Mutations in a minibinder against a Bacillaceae ImmA/IrrE family metallo-endopeptidase

Target (the ImmA/IrrE family protein, possibly one domain of it): MKYVFTPLEDFVRDLYFSMSISSPEQISMTEIAENLNIKIHYYDEESEANNIGGIYRIFLNEQLTKQQQWQDFAHELCHILFHTGYQLRMPHYFRTYQEWKASNFAYQFCVPTFMLEKIKLPKRKNEGIEVIAQTFNVEFDFAKTRLERWIRQQEAFIFHQKIAEQKEAYMCRHQ

Starting binder, 69 residues: SIEEFLEKLMNNPEAVQEFLKIFDEYAGNEDKLYDAAEDMFKKYFGMPPYNLDEMFELFFDRLAEEAAQ

Predicted complex (target, then binder):
């Protein structure tokens, strides 16, 4: 019984592999940007992405910590990779969804499931969060949210697998 | 399957409306968002969703398609 990756988790894994990155210590924001033909800029405004002169660019707020800049890079990368029309003239809840989507991509890209599942985490939750934060160079609260979502997804997966197994066993007994 | 779960959700107007309210209410507090969404699925369907992230994407993709019609 093995956890089944979502399409986003598969996409993130495949993207990292296409850049010859398979472990956390190999992650480099500048190398990722180079591999993806994205130019990084630093300035004194909120982080954003755009396409100027046919070149994709990510502008990072220079006043942020390195962890915050890395998280912002992943957030803006989502807008580049999943370019859609949803950003313009949308109802409020679609705008909220688009920001959730970019945030969710950032959690998955900065702390990829295929790397996270290989790490033996301490039994105590706060110690596990610290390991994730240090390993993936993200903020504590970012790591906390990522870990809590991953635990929730694992529990839901196990729950539904048990239900499927119970239904199969019942059907075999009552043919 | 997650597709069958999406159809159950979309065919229950009260659940759809509550899902939208939860998403809007907890937009700035994603921990509470996930707890509330899971509780809603247990309330209406008696079980947690297969994967909340995928359910969010499927739900809003469906709404966007309907709005484009």
């Amino acid at each position: 019984m093995k956890y089944v990756f979502t399409p986003l988790e598969d996409f993130v894994r495949d993207l990292y592999f296409s850049m010859s990155i398979s472990s956390p210590e190999q992650i480099s924001m500048t190398e990722i940007a180079e591999n993806l033909n994205i130019k990084i800029h630093y300035y004194d405004e909120e982080s954003e992405a755009n396409n100027i002169g046919g070149i994709y660019r990510i502008f990072l707020n220079e006043q942020l910590t390195k962890q915050q800049q890395w998280q912002d890079f992943a957030h803006e990368l989502c807008h580049i990779l999943f370019h859609t029309g949803y950003q313009l003239r949308m109802p409020h809840y679609f705008r909220t969804y688009q920001e959730w989507k970019a945030s969710n991509f950032a959690y998955q890209f900065c702390v990829p499931t295929f790397m996270l599942e290989k790490i033996k985490l301490p039994k105590r939750k706060n110690e596990g969060i610290e390991v994730i934060a240090q390993t993936f160079n993200v903020e504590f609260d970012f790591a906390k949210t990522r870990l809590e979502r991953w635990i929730r997804q694992q529990e839901a997966f196990i729950f539904h697998q048990k239900i499927a197994e119970q239904k199969e066993a019942y059907m075999c007994r009552h043919q | 399957s997650i597709e069958e779960f999406l159809e159950k959700l979309m065919n229950n107007p009260e659940a759809v409306q509550e899902f939208l309210k939860i998403f809007d209410e907890y937009a700035g507090n994603e921990d509470k968002l996930y707890d509330a969404a899971e509780d809603m699925f247990k309330k209406y369907f008696g079980m947690p969703p297969y994967n909340l992230d995928e359910m969010f994407e499927l739900f809003f993709d469906r709404l966007a398609e309907e709005a484009a019609q």

The site is largely helical. It includes the target's aromatic Tyr93, Phe94, Tyr97 and Trp100, a stretch from Arg149 to Ile163, and Thr6 and Pro7 near the N-terminus. The binder meets it with helices 2, 3 and 4 and the loop before helix 4. Every structure and binding outcome here is a computed prediction, not a measurement. Each design is built on the best one so far, called the parent sequence.

The mutation p.Pro49Met is predicted to lower affinity. Both side chains only graze the target's Ala156 and His160, while binder Tyr34 loses its hydrogen bond to target Trp100. Proline restricts the backbone, so its value may lie in shaping the loop.

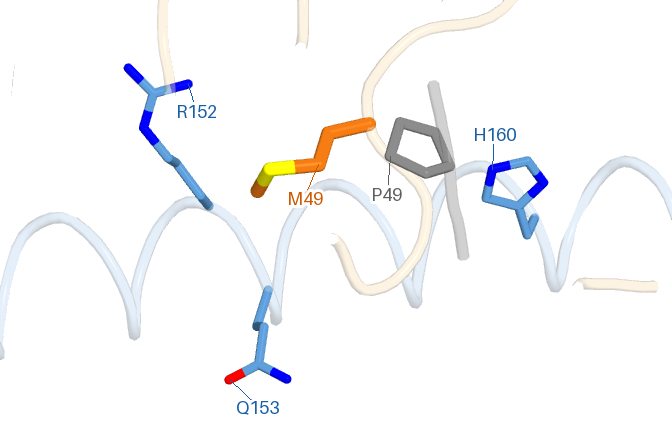
Close-up of p.Pro49Met with target Arg152, Gln153 and His160, showing the old side chain in gray, the new one in orange and target residues in blue. Throughout, dashed lines are the polar contacts of just the one model drawn; the text goes by what most predictions agree on, which may be fewer bonds.

Against the parent sequence, p.Glu54Tyr leaves predicted binding about the same. In helix 4, glutamate lies against target Pro7, and the broader tyrosine also reaches Thr6. The binder's loop gains hydrogen bonds to target Tyr3 and His160 but lets go of Phe159, perhaps an even trade. The mutation is not kept.

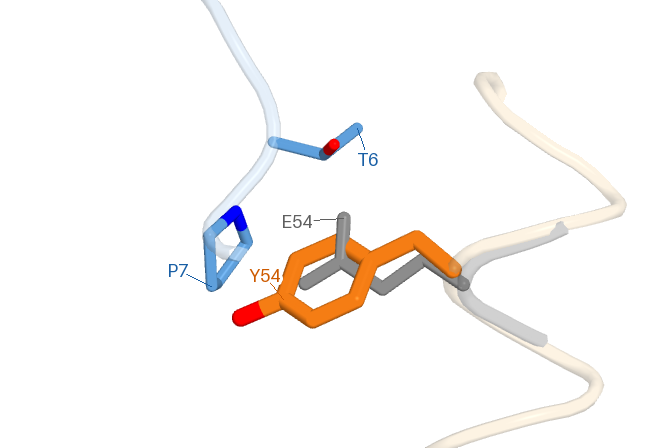
Close-up of p.Glu54Tyr with target Thr6 and Pro7.

Following p.Phe60Met, the binder is expected to bind much more weakly. This helix 4 phenylalanine nestles among target Tyr93, Phe94 and Tyr97, whereas methionine misses Phe94. A flat ring probably fills this aromatic cluster better than a flexible chain.

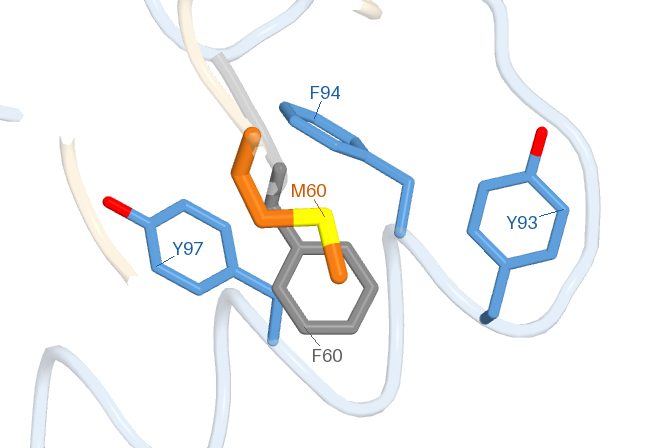
Close-up of p.Phe60Met with target Tyr93, Phe94 and Tyr97.

Given p.Phe23Val and p.Glu57Trp together, the design is expected to fall far short of the parent sequence. Binder Phe23, in helix 2, normally covers target Thr96, Tyr97 and Trp100, and Glu57, in helix 4, rests on the last two. The mutant has no reliable modeled placement, so lost bulk at one position cannot be separated from added bulk at the other.

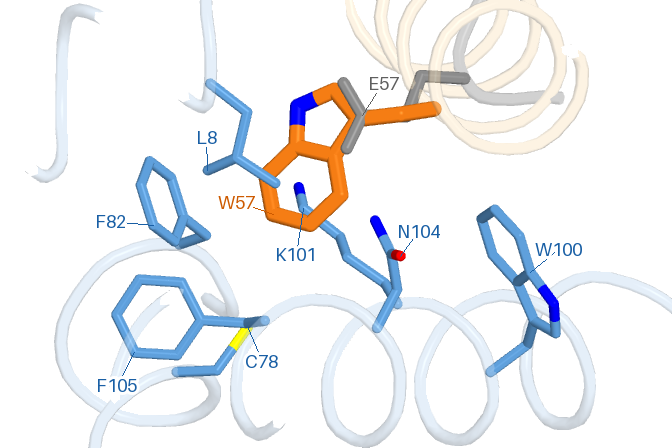
Close-up of p.Glu57Trp with nearby target residues, including Trp100, Lys101 and Asn104.

In helix 3, p.Asp35Glu favors binding in the prediction. Aspartate forms a salt bridge with target Arg152, yet the longer glutamate has no lasting target contact. The benefit may be indirect: binder Asp31 no longer sits near the like charge of target Glu148, and binder Phe23 shifts from target Trp100 toward Tyr93, adding a backbone hydrogen bond with Thr96. This design becomes the parent sequence.

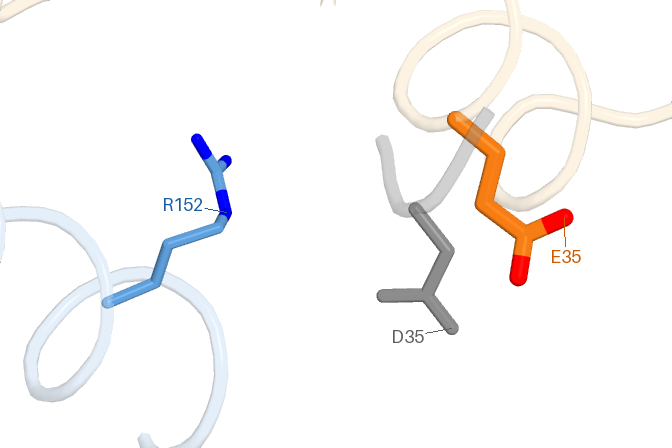
Close-up of p.Asp35Glu with target Arg152.

It seems from the model that p.Phe56Tyr is highly unfavorable to binding. Either ring, projecting from helix 4, meets target Trp100, but binder Phe23 now loses its Tyr93 contact and Thr96 hydrogen bond on the target. The added hydroxyl may fit poorly here and disturb the neighboring helix.

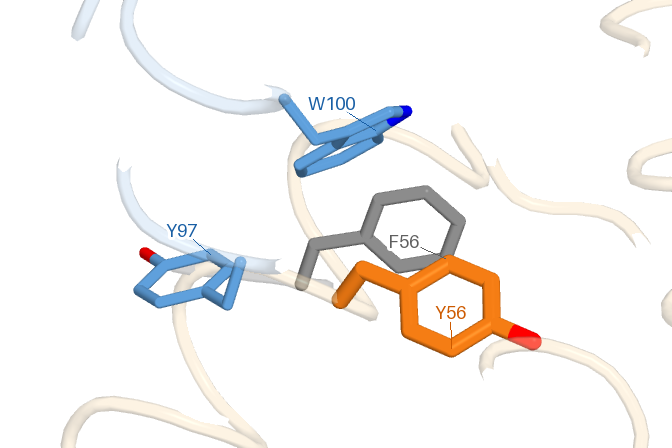
Close-up of p.Phe56Tyr with target Tyr97 and Trp100.

Here is what p.Ala67Met does: it raises predicted affinity. Alanine, near the end of helix 4, makes no consistent contact, while methionine reaches target Pro91 and Phe94. Binder Leu63 also settles against that phenylalanine. A longer nonpolar side chain plausibly extends the hydrophobic interface, and the mutation joins the parent sequence.

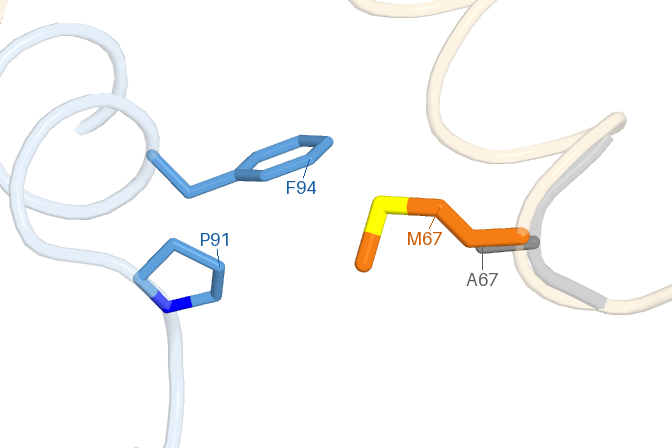
Close-up of p.Ala67Met with target Pro91 and Phe94.

The pair p.Leu20Glu and p.Asp53Gln is predicted to make a much poorer binder. In helix 2, the new glutamate retains leucine's contact with target Tyr93 and adds a hydrogen bond to it. In helix 4, glutamine stays against target Trp100 and Asn104 and adds one to Arg149. However, binder Phe23 and Asp24 lose backbone hydrogen bonds to the target. Putting a charge against an aromatic ring may be costly, though neither mutation is tested alone.

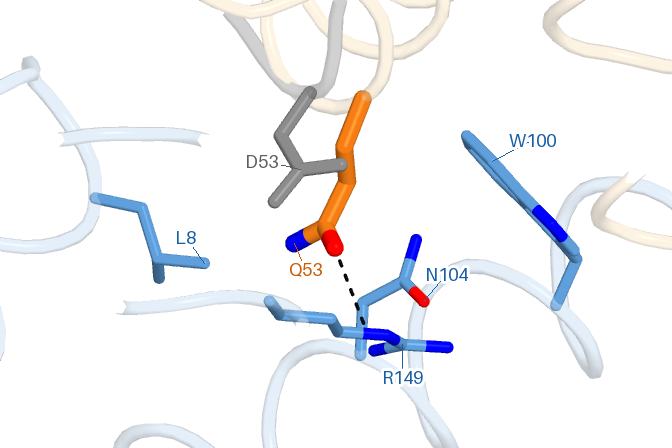
Close-up of p.Asp53Gln with target Leu8, Trp100, Asn104 and Arg149.

With p.Leu33Phe, modeled binding is far weaker. Both residues touch target Trp100 from helix 3, but binder Phe23 moves off target Tyr93 onto that tryptophan, and binder Asp31 again approaches the negative target Glu148. The larger ring may crowd the interface into a worse arrangement.

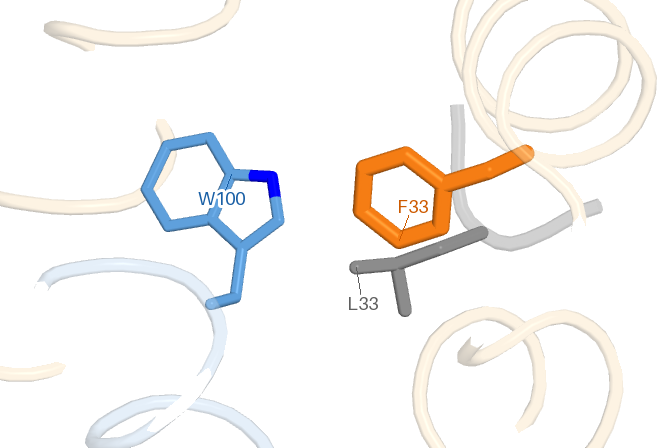
Close-up of p.Leu33Phe with target Trp100.

The design carrying p.Phe23Tyr is expected to trail the parent sequence by a wide margin. Phenylalanine sits against target Tyr93, Thr96 and Tyr97. With tyrosine, the complex cannot be modeled with confidence, so a lack of room for the hydroxyl is only a guess.

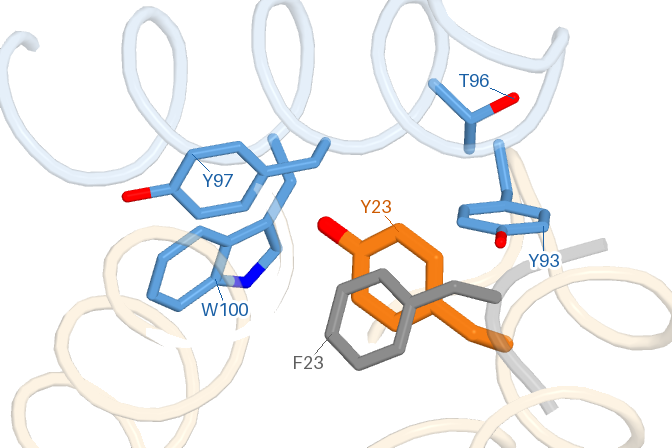
Close-up of p.Phe23Tyr with target Tyr93, Thr96, Tyr97 and Trp100.

Together, p.Glu54Tyr and p.Glu57Asp favor predicted binding. Binder Tyr54 again spans target Thr6 and Pro7. The shorter Asp57 stays against target Trp100 and turns glutamate's packing on Tyr97 into a hydrogen bond. Tyr54 alone was neutral in an earlier parent sequence, which points toward Asp57 or the combination, but Asp57 is not tested separately. Both mutations are carried forward.

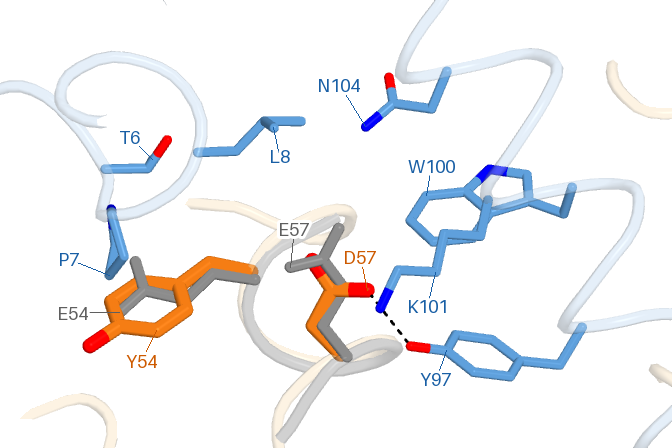
Close-up of p.Glu57Asp and p.Glu54Tyr with target residues including Thr6, Pro7, Tyr97 and Trp100.

Placed in this parent sequence, p.Pro49Tyr appears strongly unfavorable to computed binding. Like proline, tyrosine only brushes target His160, while binder Asn51 and Tyr54 lose target Gln153 and Thr6, respectively. As with methionine, the likely cost is a less well organized loop.

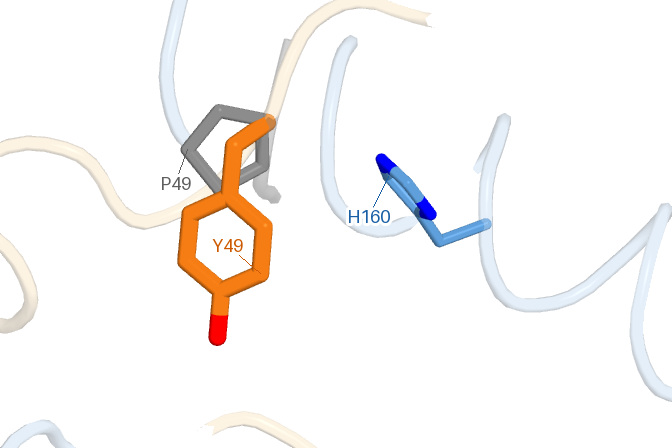
Close-up of p.Pro49Tyr with target His160.

The mutation p.Ala27Thr keeps predicted affinity roughly unchanged. Alanine, in the loop after helix 2, touches target Thr96, and threonine does not hold that contact. Binder Tyr26 picks up target Thr96 and Trp100, possibly offsetting contacts lost by binder Phe23 and Tyr34. The parent sequence keeps alanine.

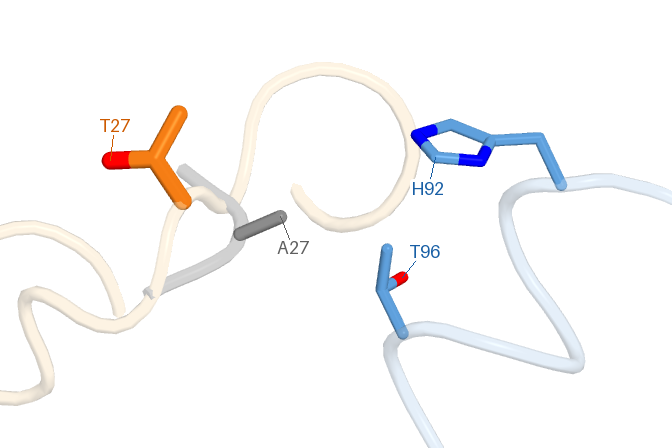
Close-up of p.Ala27Thr with target His92 and Thr96.

Combining p.Tyr50Trp with p.Phe56Trp is predicted to leave a far poorer binder. In the loop, Trp50 keeps tyrosine's contacts with target Phe157 and His160 and adds Tyr3 and Ala156. Binder Trp56 still meets target Trp100, but binder Asp24 detaches from target His92. Extra bulk at position 56 could be responsible, as with tyrosine there, although the pair's effects cannot be separated.

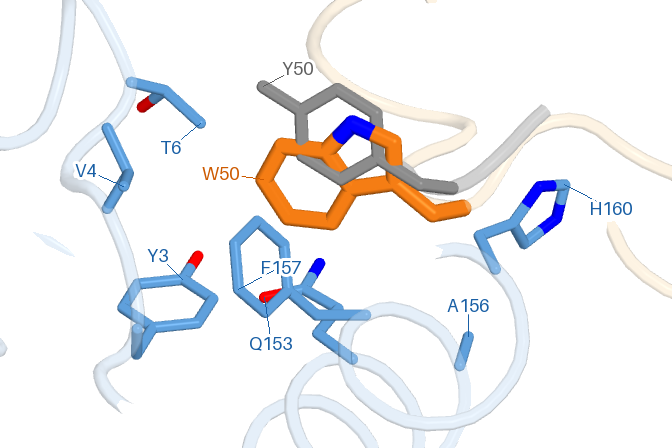
Close-up of p.Tyr50Trp with target residues including Tyr3, Ala156, Phe157 and His160.

Following p.Phe56Arg and p.Asp57Gln, the binder is expected to bind much more weakly. Both positions still touch target Trp100, but Gln57 lacks aspartate's hydrogen bond to target Tyr97, which binder Asp61 now contacts instead. Binder Phe23 also loses target Tyr93 and Thr96. A charge in a nonpolar spot, the lost bond, or both may be to blame.

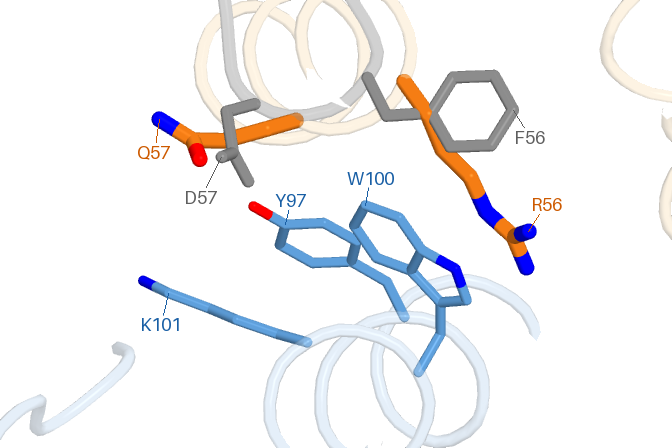
Close-up of p.Asp57Gln and p.Phe56Arg with target Tyr97, Trp100 and Lys101.

Given p.Phe23Tyr, now in the parent sequence containing Tyr54 and Asp57, predicted binding falls far short. Tyrosine leaves target Tyr93, Thr96 and Tyr97 for Trp100, and binder Asp24 loses its hydrogen bonds to target His92 and Tyr93. This suggests that the hydroxyl cannot be accommodated where phenylalanine sits, unseating helix 2.

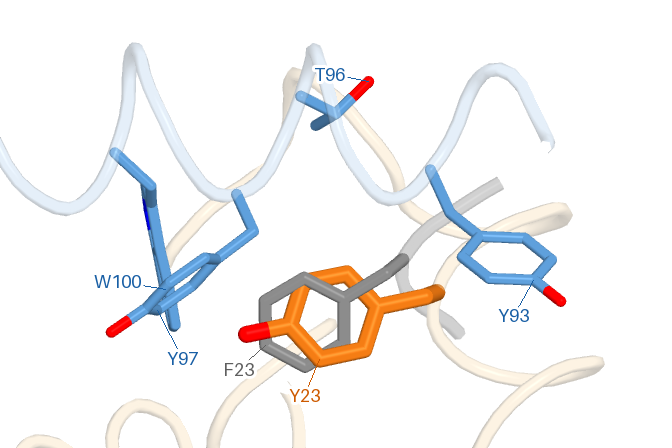
Close-up of p.Phe23Tyr with target Tyr93, Thr96, Tyr97 and Trp100.

The best design overall carries p.Asp35Glu, p.Glu54Tyr, p.Glu57Asp and p.Ala67Met. Its interface is modeled with confidence, and it is predicted to bind far better than the starting binder.

Final binder: SIEEFLEKLMNNPEAVQEFLKIFDEYAGNEDKLYEAAEDMFKKYFGMPPYNLDYMFDLFFDRLAEEMAQ

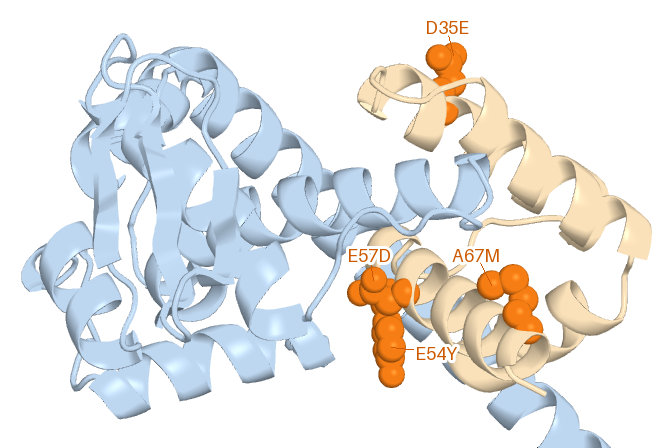
The whole final complex, with the target in pale blue, the binder in pale orange and side chains that differ from the start as orange spheres.

The predictions favor a closely fitted nonpolar surface against the target's Tyr93, Phe94, Tyr97 and Trp100. On the binder, that means phenylalanine at 23, 56 and 60, leucine at 33, and methionine at 67 to reach target Phe94. They also favor binder Asp57, hydrogen-bonded to target Tyr97, paired with Tyr54 over target Thr6 and Pro7. Glutamate is preferred at 35 despite the lost salt bridge, and proline at 49 despite its slight contact. Binder Glu30 and Tyr34, which bond to target Arg149, also support the modeled interface but are never varied.

The predictions argue against adding hydroxyls, bulk or charge around target Trp100, trading the ring at 60 for methionine, and replacing the loop proline. New contacts alone are a poor guide, especially when binder Phe23 and Asp24 lose their hold on the target's His92 to Thr96 stretch.